User: The target is a DUF3211 domain-containing protein from Sulfolobaceae.

Target sequence: MEWRKIIMTNHDIDAVIKILSDPEFFIPLVLPVTKFLLNSDSRLYRCEGDIGKLPVVFQGREYVGSYNITHIIEFERPPNVSGKINIQAIENKIVITILLQNLYIIYLPLRVHISNRLNQLEKTFEEKIRLERIKRKL

Starting minibinder: DDKQATKEEREVLYRDMKSAGEILIDMARENGLDKALEEFMAKLADAFKELAAGKVNKKYRKRVMKIFLDFADKLEEAQQ

A model of the two together, with the target as the first chain:
């Protein structure tokens, strides 16, 4: 399964990419997260959450490049599912691509959740970035 | 071939359909998709009746998956 969302922004793109490179900020915007654990000596993180009664548990690694952020995600729940998230800044656009492999019927709600979260992020992006820039003095 | 599912396979399918169905129904109610929700619940109710009758084969599984995928598509379209 693949999602692509293009978000237009009037914010300084360097500030945007710096904010989006924080996995504790970004990952909960697109995946169901109630608990976030960041490993302070690496780019590794572990997330726990749910959709209704369905547990969602995963671990991810973040790779940050110039105007390009990649997350490699391995799910514990659902089992045998892997994911990739790419965030790319091009001019005044943020391109978010999410790829999940082989969701089965019990986890179709996760597909709907991701679609909803991406649409909500697009609608609220400018305000969320504005607040984060103030908070982070960017 | 259209070999029927075992009792154990039917029990797993029932739980999966119920769990995913309940969550998708809740999502539809939160988004005001009353007509699409009524259609999904009717199709899902029929699918549960056939499951209880024990007539579960490859064609049935494909039909159930399509019912769920079509509804998920409507939910995603409504959120855009």
């Amino acid at each position: 399964m693949e999602w692509r969302k293009i978000i237009m922004t009037n914010h300084d793109i360097d500030a945007v990419i710096k904010i989006l490179s924080d996995p504790e900020f970004f990952i909960p915007l697109v995946l169901p997260v109630t608990k976030f654990l960041l490993n302070s000596d690496s780019r590794l993180y572990r997330c726990e959450g749910d959709i209704g009664k369905l547990p969602v548990v995963f671990q991810g690694r973040e790779y940050v490049g110039s105007y390009n952020i990649t997350h490699i995600i391995e799910f514990e729940r659902p089992p045998n599912v892997s994911g990739k998230i790419n965030i790319q800044a091009i001019e005044n656009k943020i391109v978010i691509t999410i790829l999940l492999q082989n969701l089965y019927i019990i986890y179709l709600p996760l597909r709907v959740h991701i679609s909803n979260r991406l649409n909500q992020l697009e609608k609220t992006f400018e305000e969320k970035i504005r607040l984060e820039r103030i908070k982070r003095k960017l | 071939d259209d070999k029927q599912a075992t009792k154990e396979e039917r029990e797993v399918l029932y739980r999966d359909m119920k769990s995913a169905g309940e969550i998708l129904i809740d999502m539809a109610r939160e988004n005001g998709l009353d007509k699409a929700l009524e259609e999904f619940m009717a199709k899902l109710a029929d699918a549960f009746k056939e499951l209880a009758a024990g007539k579960v084969n490859k064609k049935y599984r494909k039909r159930v998956m399509k019912i769920f995928l079509d509804f998920a598509d409507k939910l995603e379209e409504a959120q855009q």

Reply: The structures and binding outcomes here are all predictions, with no affinity measurements behind them.

User: What do the binder changes A20W, F68Y and E76W do together?

Reply: The variant is predicted to bind much worse than the start, which remains the incumbent. Originally, A20 in helix 1 rests against target I106 and P109. In helix 3, F68 meets target I105, while E76 forms a salt bridge with target R111 and a hydrogen bond to S115. The larger replacements may crowd the interface, but there is no reliable pose to confirm this.

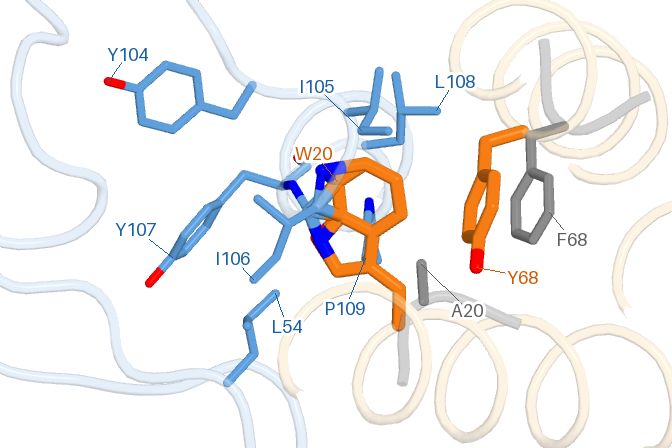
Binder changes A20W and F68Y, with old side chains gray, new ones orange and target residues, including I105, I106 and P109, blue. Dashes in these pictures mark polar contacts in a single prediction; a bond that most other predictions lack is treated as absent in the text.

User: What about L75W alone?

Reply: It is predicted to bind worse. The binder's L75, in helix 3, lies against target V112. Tryptophan's placement is uncertain, though its broad ring may fit poorly there.

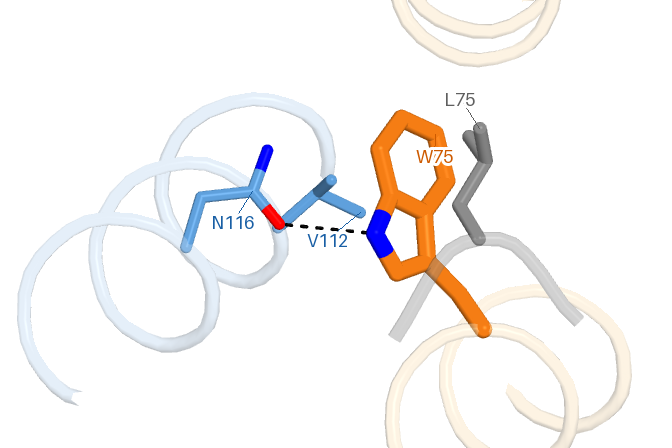
L75W beside target V112 and N116.

User: How does I23Y fare?

Reply: Predicted binding is worse. From helix 1, I23 reaches a hydrophobic patch of target I51, L54 and P109. With no dependable model of the variant complex, I can only infer that a longer, hydroxyl-tipped side chain suits this patch less.

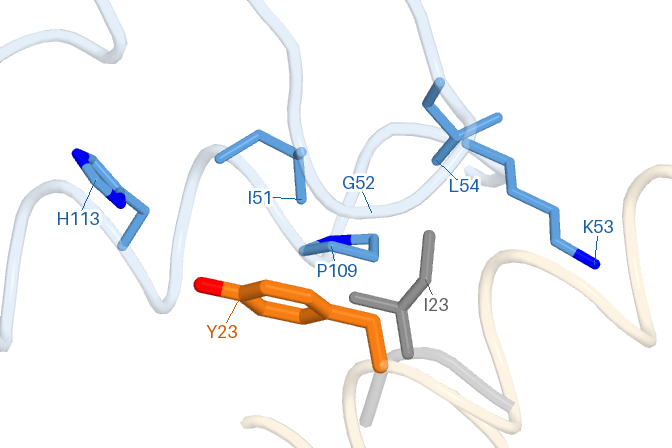
I23Y near target I51, L54 and P109.

User: And a trial combining A72W, E76D and Q79T?

Reply: These helix 3 changes give worse predicted binding. In the incumbent, A72 just grazes target V112, and Q79 hydrogen-bonds to the backbone of target N116. The shorter D76 and T79 might fall short of their partners, but the new contacts are unresolved.

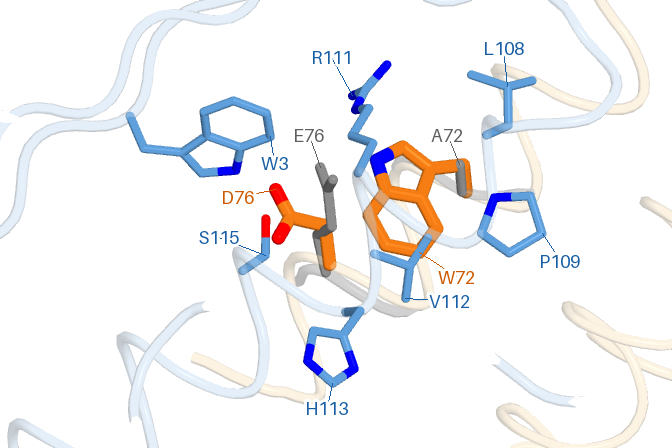
E76D and A72W laid onto the earlier design's pose, near target R111, V112 and S115.

User: What happens with E22R, A72Q and E76H?

Reply: This design is predicted to bind far worse. Binder E22, in helix 1, sits at the edge of target K53, so arginine could bring like charges together. H76 also gives up the negative charge facing target R111. Both explanations are tentative without a trustworthy pose.

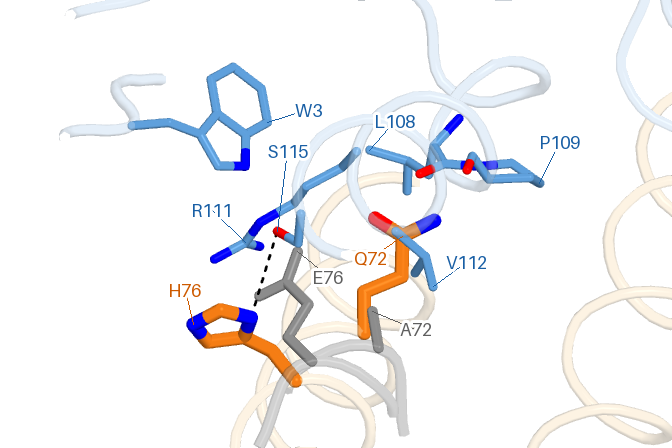
E76H and A72Q with target L108, R111, V112 and S115.

User: What about D16E, E76R and Q79M?

Reply: Much worse binding is predicted, and the bound arrangement is unclear. The incumbent's D16, in helix 1, leans on target I106. Besides lengthening that residue, the trial puts a positive charge opposite target R111 and removes the amide facing target N116. Any of these could contribute.

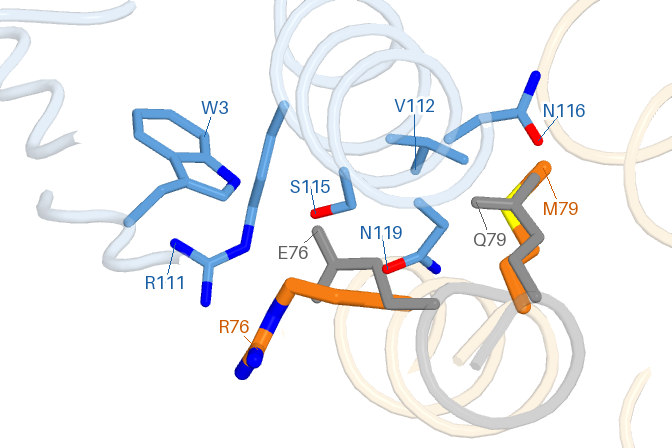
E76R and Q79M near target R111, S115, N116 and N119.

User: What does S19L do?

Reply: It is predicted to bind better and becomes the incumbent. Serine at this helix 1 position has no consistent partner, whereas leucine reaches target K53, L54 and I106. The gain plausibly comes from covering nonpolar surface that serine leaves exposed.

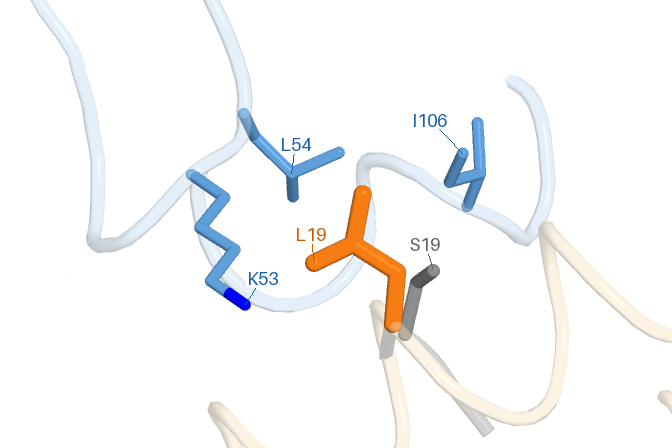
S19L beside target K53, L54 and I106.

User: How does A72Y compare with that incumbent?

Reply: The prediction is for far worse binding. Binder A72 only brushes target V112, and the gap may be too small for an aromatic ring. The variant cannot be placed reliably enough to check.

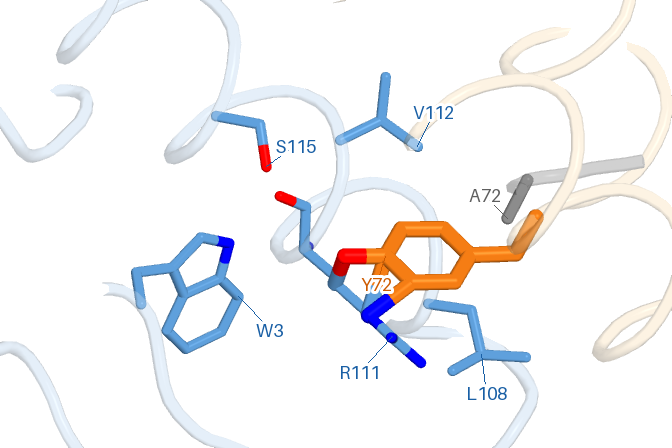
A72Y near target L108, R111 and V112.

User: And L19V, A20G and E76Q?

Reply: Together they are predicted to bind worse, with no clear pose. Valine shortens the binder's reach toward target K53 and L54, glycine removes the methyl against target I106 and may loosen the helix, and glutamine cannot form the salt bridge with target R111. Their effects cannot be separated.

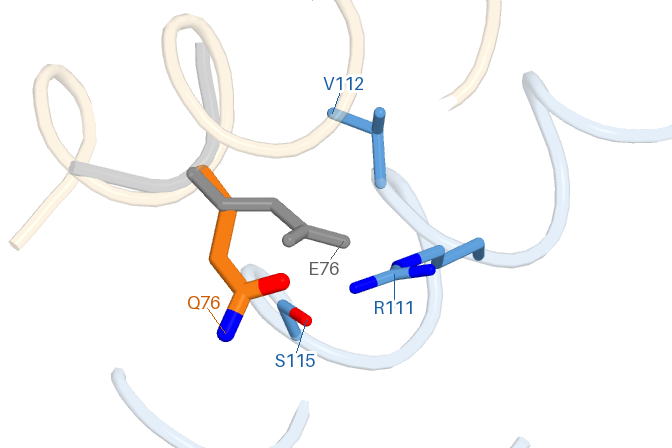
E76Q with target R111, V112 and S115.

User: What comes of L19K, V64L and E76L?

Reply: The variant is predicted to bind much worse. Its contacts are uncertain, but it adds charge where L19 meets target L54 and I106, and removes charge opposite target R111. Binder V64, in helix 3, only skims target I105 beforehand.

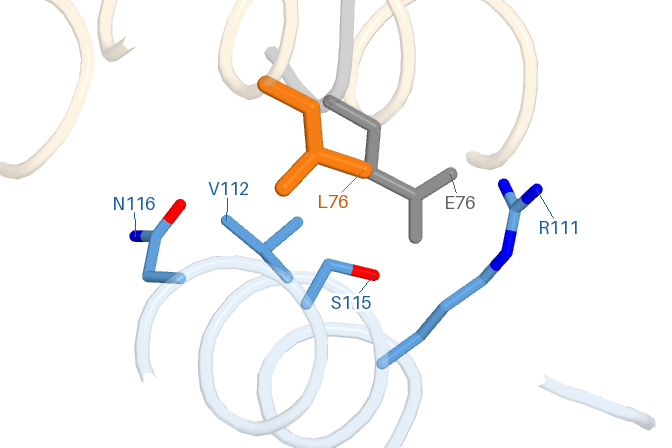
E76L near target R111, V112, S115 and N116.

User: What about V64A by itself?

Reply: Predicted binding is about the same, so the incumbent keeps V64. Both side chains make only marginal contact with target I105, which suggests there is little to lose.

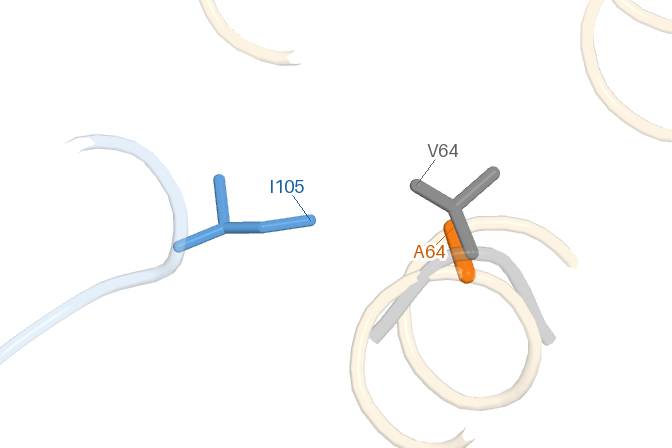
V64A beside target I105.

User: How do L19Y, M27G and D73H fare?

Reply: This combination is predicted to bind worse. Binder Y19 gains hydrogen bonds to the backbone of target K53 and L54 but leaves I106. Glycine loses the helix 1 contacts that M27 makes with target P109 and V112, and histidine loses the helix 3 salt bridge from D73 to target R111. The losses apparently outweigh any gain, though tyrosine's own effect is unknown.

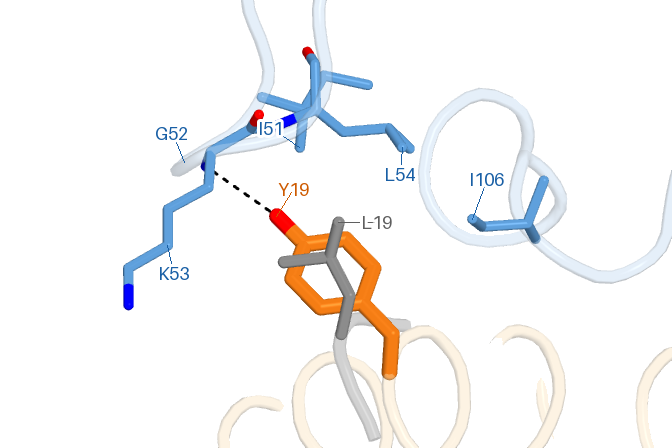
L19Y with target K53, L54 and I106.

User: And A20Y?

Reply: It is predicted to bind worse. The incumbent's alanine contacts target I106, and tyrosine adds L54, Y107 and P109. Binder L69 and A72 also pick up target I105 and L108, respectively. However, binder L19 loses target K53 and L54, and binder F68 loses target I105. The ring seems to make its contacts at its neighbours' expense.

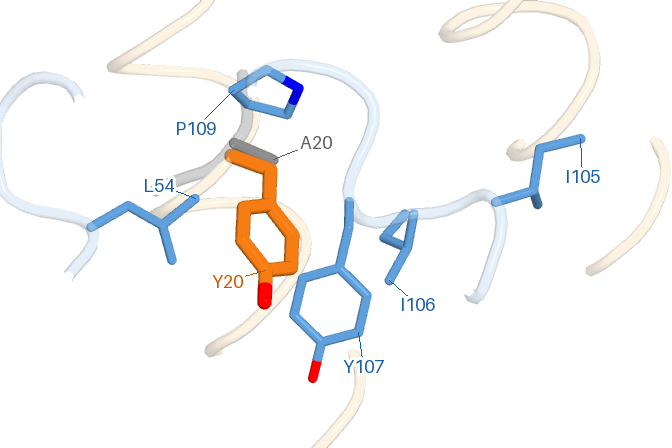
A20Y among target L54, I106, Y107 and P109.

User: What do L24F, D73H and E76K do?

Reply: They make predicted binding far worse. In helix 1, L24 normally sits against target P109, where phenylalanine adds bulk. Both acids that pair with target R111 also disappear, and lysine may repel it, although no reliable pose shows this.

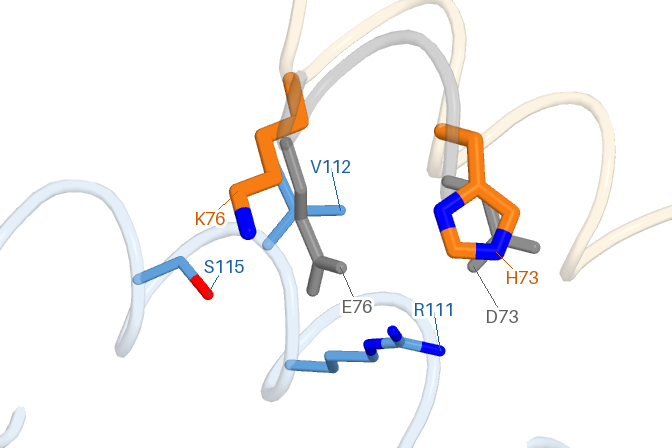
E76K and D73H near target R111, V112 and S115.

User: How about L75K?

Reply: This variant is predicted to bind much worse. A charged side chain replaces the leucine against target V112. The resulting geometry is uncertain, but charge probably suits this nonpolar spot poorly.

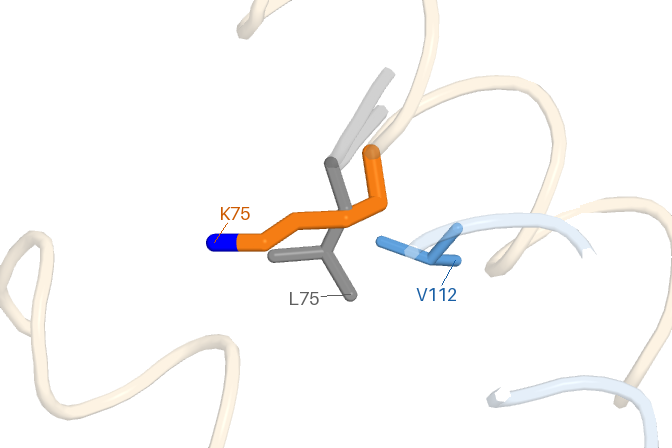
L75K beside target V112.

User: What happens with A72V?

Reply: It is predicted to bind much better, and A72V joins S19L in the incumbent. Where alanine hardly reaches target V112, valine nestles against L108, R111 and V112, although binder L19 loses contact with target K53. A compact hydrophobic branch seems to fill a space that cannot take tyrosine.

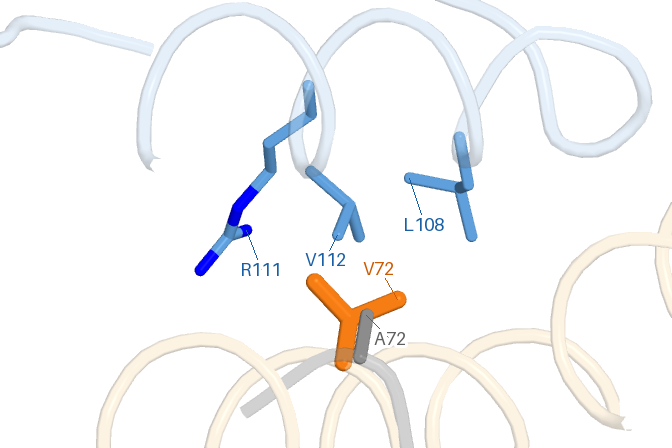
A72V with target L108, R111 and V112.

User: What does V64A do on this background?

Reply: It leaves predicted binding essentially unchanged, and the incumbent stands. Valine's faint contact with target I105 fades with alanine, again suggesting a peripheral position.

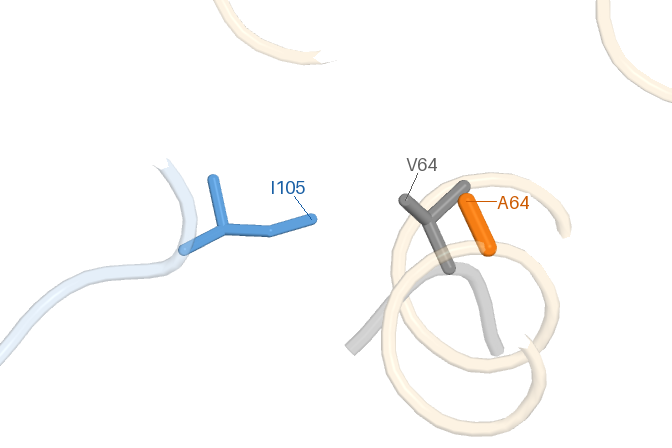
V64A near target I105.

User: And L37I, V64A and L75I together?

Reply: The design is predicted to bind better, so all three are kept. Binder position 37, in helix 2, has no lasting target contact before or after, and position 64 stays at the fringe of target I105. Binder I75 touches target V112 less than leucine does, while binder L24 gains contact with it. Subtle repacking is possible, but the contacts do not clearly explain the gain or single out one change.

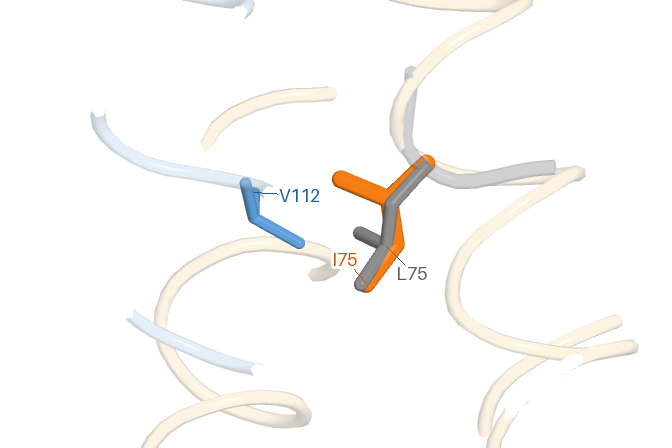
L75I beside target V112.

User: Which design comes out best overall?

Reply: The one carrying S19L, L37I, V64A, A72V and L75I, which has a confidently modelled interface and is predicted to bind far better than the start.

Its sequence: DDKQATKEEREVLYRDMKLAGEILIDMARENGLDKAIEEFMAKLADAFKELAAGKVNKKYRKRAMKIFLDFVDKIEEAQQ

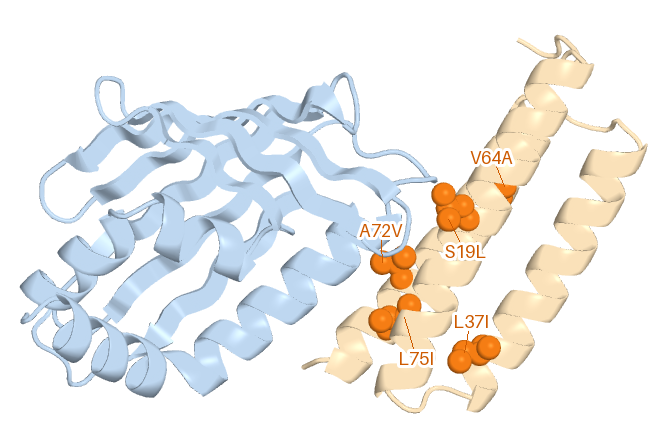
The whole final complex, with the target pale blue, the binder pale orange and side chains that differ from the start as orange spheres.

User: What does this target want from a binder?

Reply: The predictions favor a closely fitted hydrophobic face with polar partners alongside. On binder helix 1, D16 and a small A20 meet target I106, while I23, L24 and M27 gather around target P109. On helix 3, M65, F68 and L69 cover target Y104, I105 and L108. The clearest single gains come from a compact valine at 72 and leucine at 19, though L19 is not among the final model's main contacts.

Binder D73 and E76 supply negative charge for target R111, and binder Q79 hydrogen-bonds to target N116 and N119. Every trial replacing E76 is predicted to bind worse, although none changes it alone.

The predictions therefore favor keeping those acids and a medium aliphatic side chain at 75, while avoiding large aromatic rings at binder positions 20, 23, 72 and 75, and lysine at 75.